# Worked variants of a minibinder for Pimeloyl-ACP methyl ester carboxylesterase

The target is Pimeloyl-ACP methyl ester carboxylesterase.

Target sequence: MAAPVTDPAVAPLIEHAALGDVTLGYVSRGQGPLVICLHGFPDTLDGFLPVLDALAAAGFRAVAPGMRGYLPSSRAISGRYRVEELAQDVVGLADALGADTFSIIGHDWGAVTAYAAANLAPQRVRRLVTAAVPHTAHFLRSPTLQQLRRSHYIFRFQLPGWAERRIPRDDFAWLRGLIRSWSPDWPYREADLARLLATMSDPARLKATIQYYRELPRGLASAQTRRLVFGTVAAPTRIIYGGRDGCIGSEMFPGQSAHFATPPDLCLIPDAGHFMQWEQPQRFAELAVEFLSR

Starting binder, which serves as the first baseline: MSKISAELLDLIFDAVVAIQLVFEGYDDDDFDKEIFKEFDKFVKALKSDDDDEDNLEEILEKLREIARKALERRRRR

All structures and outcomes here are computed, not measured: each effect comes from comparing how well a structure prediction model rates the interfaces.

## D51S

Asp51 sits in the loop after the binder's second helix, where it only grazes the target's Arg149. The replacement is a smaller, uncharged serine. I'm tempted to drop D51S from the panel. Would that mean missing a better binder?

Yes, keep it; it is predicted to bind better, and it becomes the baseline. The backbone of Ser51 now hydrogen-bonds to Arg149, and the binder's Leu46 packs against the same arginine, while Ser2 loses a backbone bond to Leu145. Perhaps the smaller side chain lets the loop sit closer.

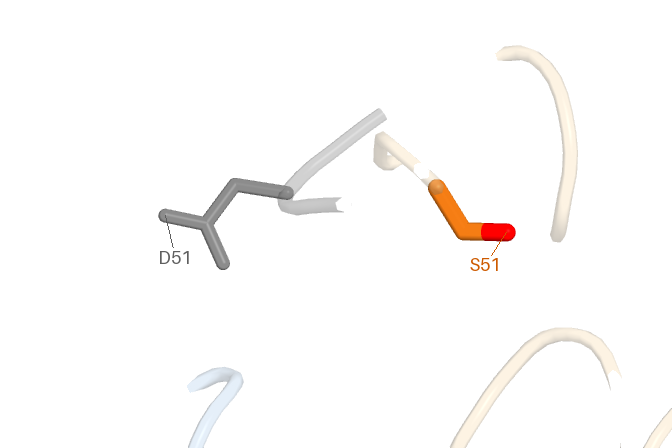
Close-up of D51S, with the old side chain in gray, the new one in orange and target residues in blue; no target residue is close enough to be drawn. Dashes in these pictures mark polar contacts in a single prediction; only those that persist from model to model count as bonds in the text.

## M1L/E24Q/F36V/V43W

In the baseline, Met1 packs on the target's Gln146 and Glu251, Glu24 forms a salt bridge with Arg218, Phe36 covers Leu159, and Val43 rests on Arg156. Would you be so kind as to tell me whether the variant with all four replacements binds the target more tightly or more loosely than the baseline does?

More loosely, by prediction. Leu1 keeps only Glu251, Gln24 has no steady partner, and Val36 hardly reaches Leu159, though Trp43 adds His152. A neutral glutamine cannot form a salt bridge with Arg218, which may be part of the cost; the four effects cannot be separated.

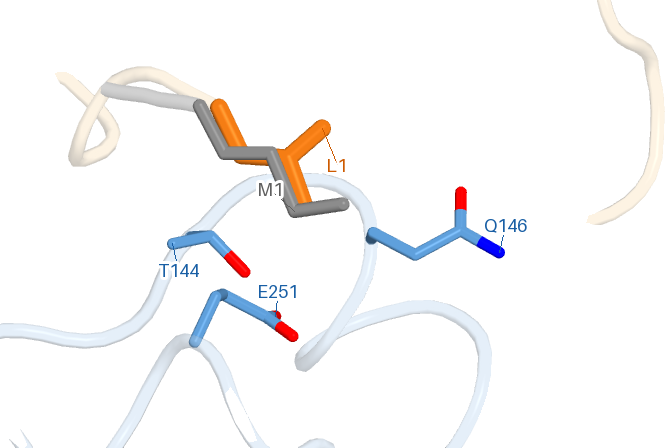
Close-up of M1L, with the target's Thr144, Gln146 and Glu251.

## Y26F

Tyr26 lies in the loop between the binder's first two helices and has no steady contact with the target in the baseline. The replacement removes its hydroxyl and keeps the ring. True or false: with Y26F, the binder no longer binds the target as well as the baseline.

False; it is predicted to bind about as well, and the baseline stays. Phe26 has no steady contact either, so the hydroxyl probably does little for binding here.

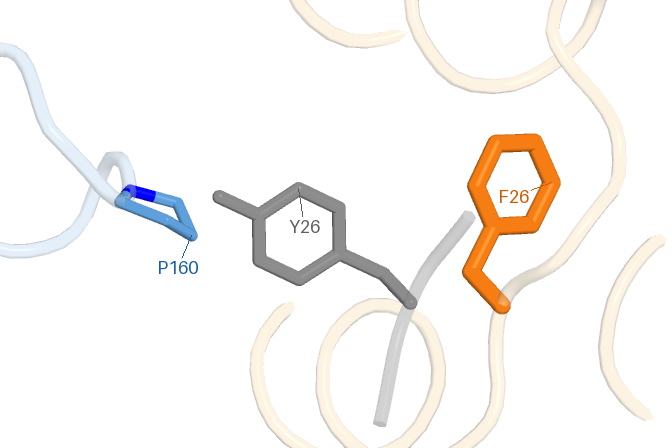
Close-up of Y26F, with the target's Pro160.

## I4E/V16T/Q20A/S48N

Ile4 packs on the target's Pro143 and Leu145 and pairs with Pro143 through its backbone. Val16 packs on Phe155, Gln158 and Pro217. The side chain of Gln20 hydrogen-bonds to Gln158 and to the backbone of Arg214 and Arg218, and the backbone of Ser48 bonds to Arg149. Would replacing all four help or hurt the interaction with the target?

Hurt, and by a large predicted margin. The model finds no placement it trusts, so there are no new contacts to read. One plausible contributor is I4E, which puts a charge where a greasy side chain had met proline and leucine, but the combination hides each share.

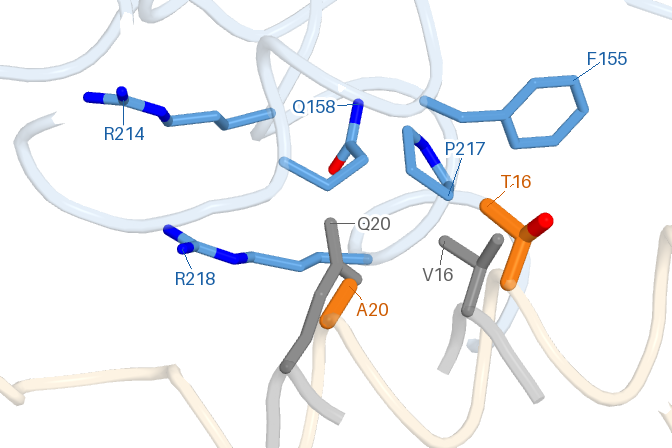
Close-up of Q20A and V16T, with the target's Phe155, Gln158, Arg214, Pro217 and Arg218.

## I4L/F23Y/E24R

Ile4 still packs on Pro143 and Leu145, Phe23 on the first helix packs on Pro160, and Glu24 holds its salt bridge with Arg218. Does the variant with these three replacements show enhanced affinity over the baseline?

No, its predicted affinity is diminished. Leu4 in fact touches more of the target, adding Thr144 and Leu148, and Tyr23 keeps Pro160. Arg24, however, has no steady contact. Placing a positive side chain opposite the positive Arg218 probably hurts, although no variant tests that edit alone.

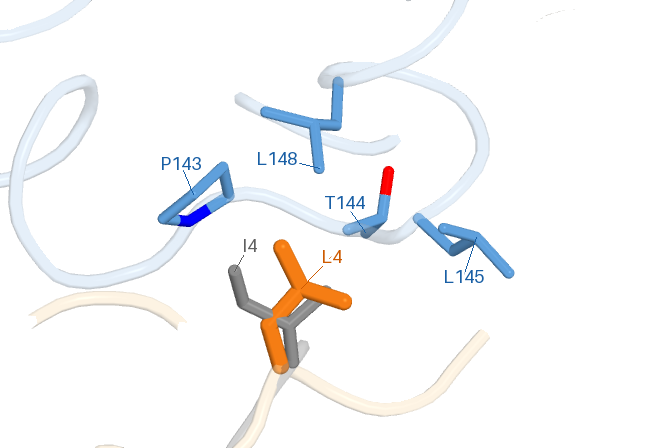
Close-up of I4L, with the target's Pro143, Thr144, Leu145 and Leu148.

## M1Y

Met1, at the very start of the binder, packs on the target's Gln146 and Glu251. The replacement brings a larger, aromatic side chain. I'm tempted to drop M1Y from the panel. Would that mean missing a better binder?

No, it is predicted to bind about the same. Tyr1 keeps both neighbors and adds Thr144, so the extra contact seems to buy little at this end of the chain.

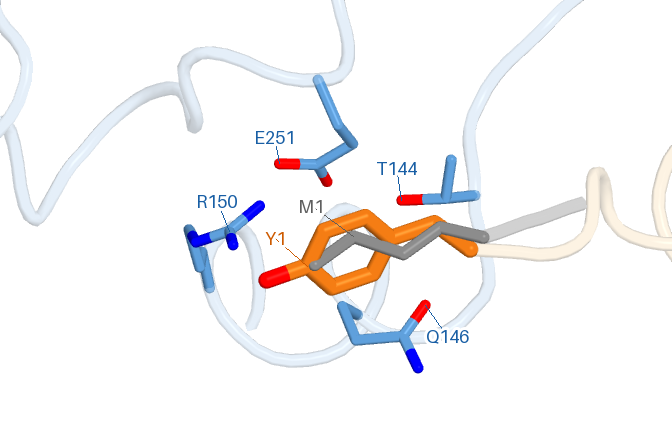
Close-up of M1Y, with the target's Thr144, Gln146, Arg150 and Glu251.

## Q20I/L46I/S48P

Gln20 makes its hydrogen bonds to Gln158 and to the backbone of Arg214 and Arg218. Leu46, near the end of the second helix, packs on Leu148, Arg149, His152 and Phe155, and its backbone, like that of Ser48, bonds to Arg149. Would you be so kind as to tell me whether the variant replacing all three binds more tightly or more loosely than the baseline?

Far more loosely, according to the model, which no longer settles on a dependable complex. Isoleucine cannot replace the side-chain hydrogen bonds of glutamine, a likely part of the loss, but the three edits came together.

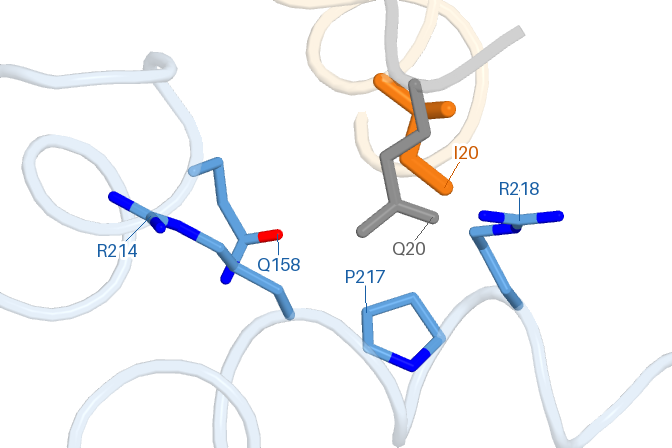
Close-up of Q20I, laid onto the earlier design's pose, with the target's Gln158, Arg214, Pro217 and Arg218.

## M1K/L9M/V16N/D49Y

Met1 packs on Gln146 and Glu251, Leu9 on Arg141 and Pro143, and Val16 on Phe155, Gln158 and Pro217, while Asp49 only brushes Arg149. True or false: with these four replacements, the binder no longer binds the target as well as the baseline.

True; the predicted drop is large, and again no trustworthy pose emerges. V16N puts a polar side chain where valine had met Phe155 and Pro217, which may well contribute, though nothing here isolates it.

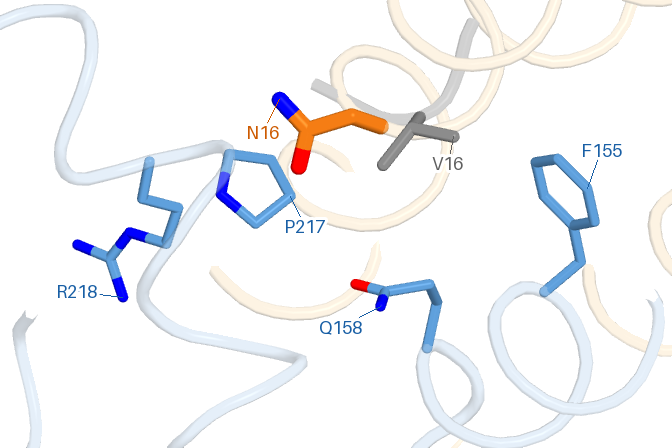
Close-up of V16N, laid onto the earlier design's pose, with the target's Phe155, Gln158, Pro217 and Arg218.

## S2K/E7K/Q20K/F36K

Four lysines arrive at once. Ser2 grazes Thr144 and Leu145, Glu7 touches nothing steadily, Gln20 makes its hydrogen bonds and packs on Pro217 and Arg218, and Phe36 packs on Leu159. Would this variant help or hurt the interaction with the target?

Neither, really; predicted binding is about the same. Lys20 keeps only the bond to the backbone of Arg214, Lys36 sits near the like-charged Arg165, and Leu46 loses its packing on Arg149. These losses alone would suggest a decline, so the contacts do not explain the result.

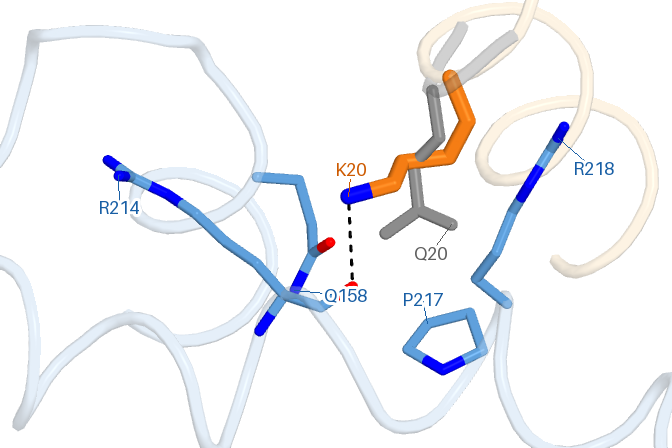
Close-up of Q20K, with the target's Gln158, Arg214, Pro217 and Arg218.

## M1H/Q20T/F42V

Met1 and Gln20 have the contacts already described, and Phe42 on the second helix packs on the target's Phe155. Does the variant replacing all three show enhanced affinity over the baseline?

No, it is diminished, and the predicted loss is large. His1 packs on Thr144 and Glu251, Thr20 merely grazes its old partners, and Val42 has no steady contact. Leu46 also loses its touch with Arg149, while Val43 gains His152. Threonine and valine are both smaller than what they replace, which probably leaves the helices short of reach.

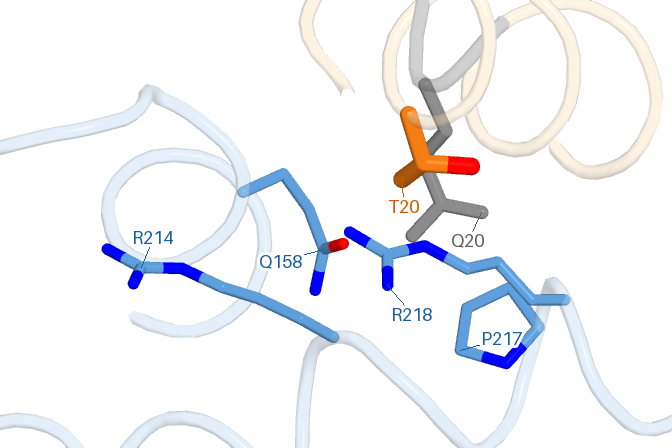
Close-up of Q20T, with the target's Gln158, Arg214, Pro217 and Arg218.

## S2K/I4V/F36R

Ser2 grazes Thr144 and Leu145, Ile4 packs on Pro143 and Leu145 while its backbone pairs with Pro143, and Phe36 packs on Leu159. I'm tempted to drop this variant from the panel. Would that mean missing a better binder?

Yes, keep it; it is predicted to bind better, and all three replacements join the baseline. Val4 keeps the backbone pairing and packs on Thr144, Leu145 and Leu148. Lys2 still only grazes, Arg36 has no steady contact, and the binder's Phe13 now reaches Pro217. Valine is slightly smaller than isoleucine but just as greasy, which seems to suit this spot; the gain belongs to the trio.

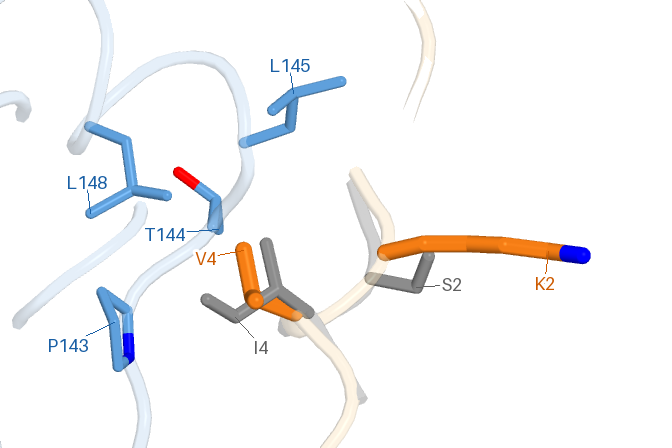
Close-up of I4V and S2K, with the target's Pro143, Thr144, Leu145 and Leu148.

## L9I/E24D/F39I/R73E

Leu9 packs on Arg141 and Pro143, Glu24 pairs with Arg218, and Phe39 packs on Phe155 and Leu159. Arg73, on the third helix, touches nothing steadily. Would you be so kind as to tell me whether this variant binds more tightly or more loosely than the baseline?

More tightly, the model predicts, so all four replacements carry forward. Ile9 keeps Pro143, Ile39 keeps Leu159, and Asp24 keeps the salt bridge, as its negative charge would allow. Phe13 moves from Pro217 to Leu140, and both Phe23 and Arg36 now pack on Leu159. Which edit matters most is unresolved.

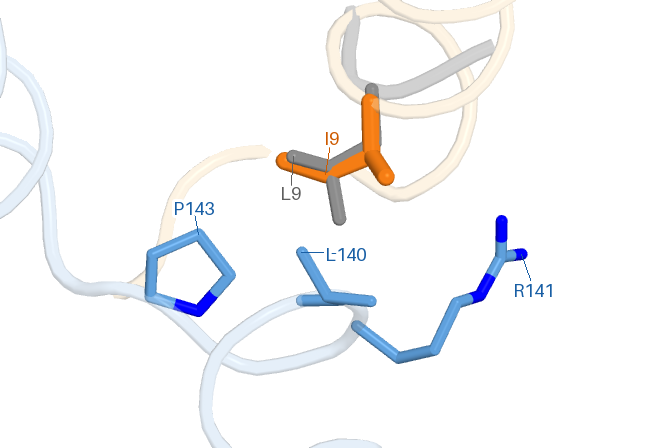
Close-up of L9I, with the target's Leu140, Arg141 and Pro143.

## V43A

Val43, on the second helix, packs on the target's His152 and Arg156. The replacement trims it to a single methyl group. True or false: with V43A, the binder no longer binds the target as well as the baseline.

True, it is predicted to bind less well. Ala43 still meets Arg156 but loses His152, and Phe13 lets go of Leu140. Since this edit stands alone, the loss is its own, and alanine is probably too small to fill the space.

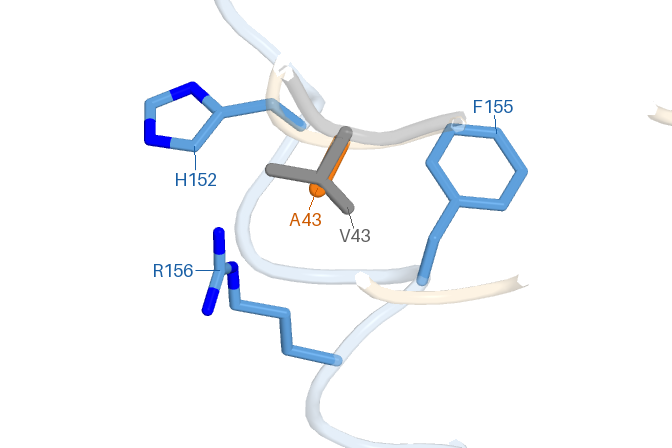
Close-up of V43A, with the target's His152, Phe155 and Arg156.

## I12F/V16I/F23M/R36Y

Ile12 packs on Leu148 and Phe155, Val16 on Phe155, Gln158 and Pro217, and Phe23 on Leu159 and Pro160. Arg36 packs on Leu159, and its side chain bonds to the backbone of Pro160 despite the nearby positive Arg165. Would this variant help or hurt the interaction with the target?

Hurt, with a large predicted loss. Tyr36 keeps its contacts and even bonds to Arg165, but Phe12 loses Leu148, Ile16 loses Phe155 and Met23 loses Leu159. The resized greasy side chains may fit this surface less well, a cost the tyrosine does not offset.

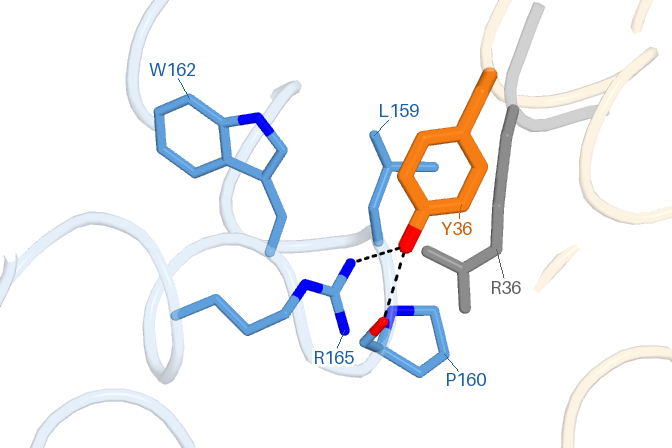
Close-up of R36Y, with the target's Leu159, Pro160, Trp162 and Arg165.

## K3Q/F23Y/R36L

Lys3 packs on the target's Ser142, Phe23 on Leu159 and Pro160, and Arg36 on Leu159 with its bond to the backbone of Pro160. Does the variant replacing all three show enhanced affinity over the baseline?

No, predicted affinity is diminished. Gln3 still packs on Ser142, but Tyr23 drops Leu159 and Leu36 barely reaches it. Phe13 trades Leu140 for Pro217, Val16 loses Phe155, and Phe31 gains Leu159 and Pro160. Leucine cannot make arginine's side-chain hydrogen bond, a likely share of the loss.

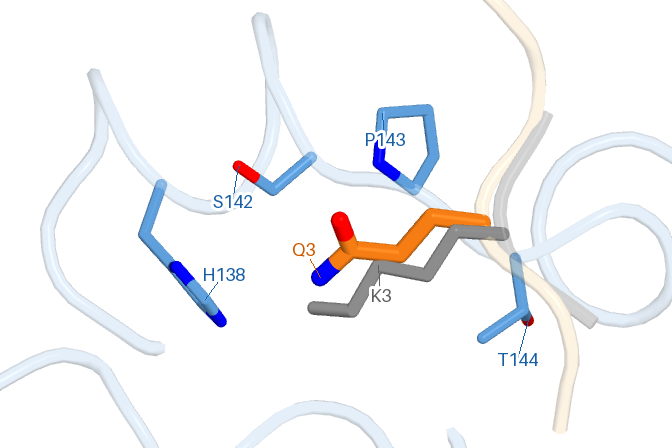
Close-up of K3Q, with the target's His138, Ser142, Pro143 and Thr144.

## F31Y

Phe31, at the second helix, has no steady contact with the target in the baseline. The replacement adds a hydroxyl to its ring. I'm tempted to drop F31Y from the panel. Would that mean missing a better binder?

No, it is predicted to bind about the same. Tyr31 finds no steady partner either, and the one change elsewhere is that Met1 loses Gln146. A side chain away from the target probably has little to offer it.

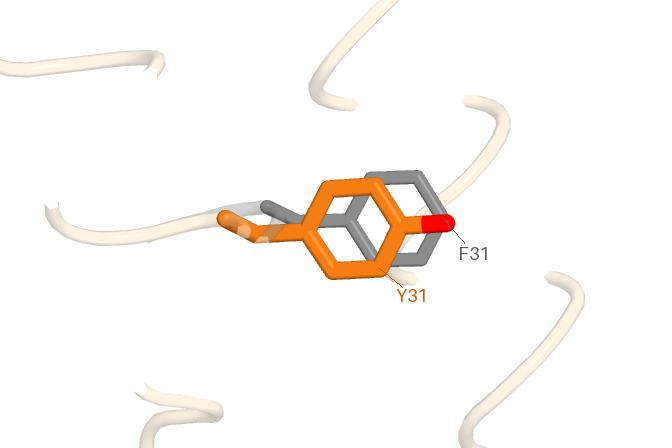
Close-up of F31Y; no target residue is close enough to be drawn.

## D49E

Asp49, in the loop after the second helix, has no steady contact with the target in the baseline. The replacement is longer by one carbon and keeps the negative charge. Would you be so kind as to tell me whether D49E makes the binder hold the target more tightly or more loosely than the baseline does?

Neither; predicted binding is about as good. Glu49 just grazes Arg149, and so slight a contact, with the charge unchanged, would be expected to matter little.

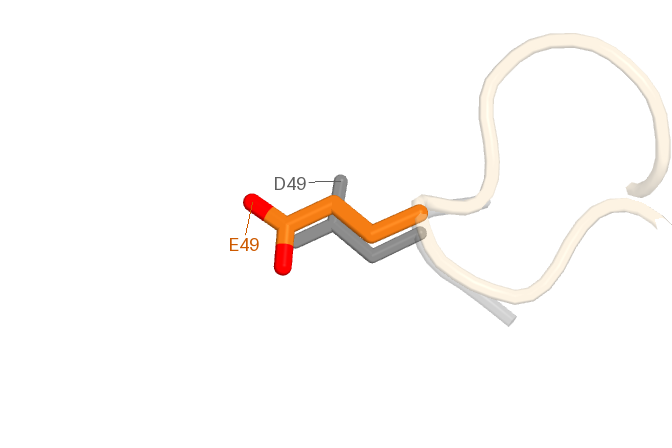
Close-up of D49E; no target residue is close enough to be drawn.

## What this target wants from a binder

The best design is the baseline that carries D51S, S2K/I4V/F36R and L9I/E24D/F39I/R73E, and it is predicted to bind far better than the starting binder.

Final binder sequence: MKKVSAELIDLIFDAVVAIQLVFDGYDDDDFDKEIRKEIDKFVKALKSDDSDEDNLEEILEKLREIARKALEERRRR

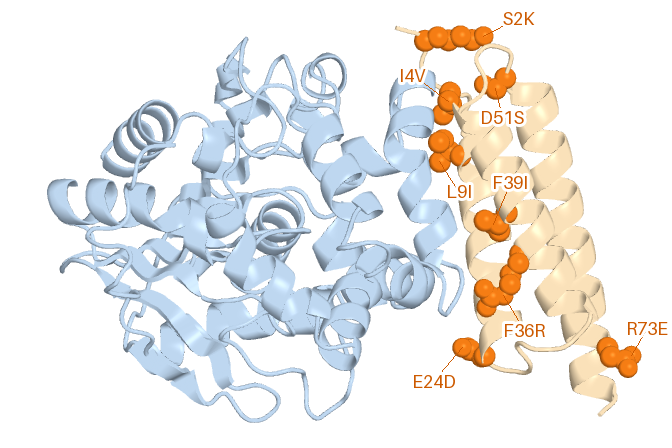
The whole final complex, with the target in pale blue, the binder in pale orange and the side chains that differ from the start as orange spheres.

The predictions favor a greasy face on the binder's first two helices. Ile12, Val16, Phe42 and Leu46 gather around the target's Phe155, and every variant that alters one of them falls far behind, though always with other edits. Val43 has the firmest evidence: alanine alone costs binding. Phe23 packs on Leu159 and Pro160, and variants carrying tyrosine or methionine there decline, again in company.

At position 4, a mid-sized greasy side chain suits Pro143 and Leu145; valine is in the best design, while glutamate appears in a variant that collapses. At position 24, a negative charge opposite Arg218 looks valuable, since aspartate keeps the salt bridge and the variants with glutamine or arginine lose it and weaken. Position 20 favors a side chain that can hydrogen-bond to the backbone around Arg214. Glutamine does this well and lysine is tolerated in one combination, whereas alanine, isoleucine and threonine all appear in much weaker variants.

Position 36 is less settled. Arginine serves in the best design, yet tyrosine makes similar contacts in a variant that fails badly. In the loop near Arg149, serine at position 51 is favored over aspartate on its own evidence. Positions 26, 31 and 49 offer little leverage: the single replacements tried there change almost nothing. What to avoid, then, is trimming or adding polarity to the greasy face, losing the negative charge at 24, and spending effort on side chains that do not reach the target.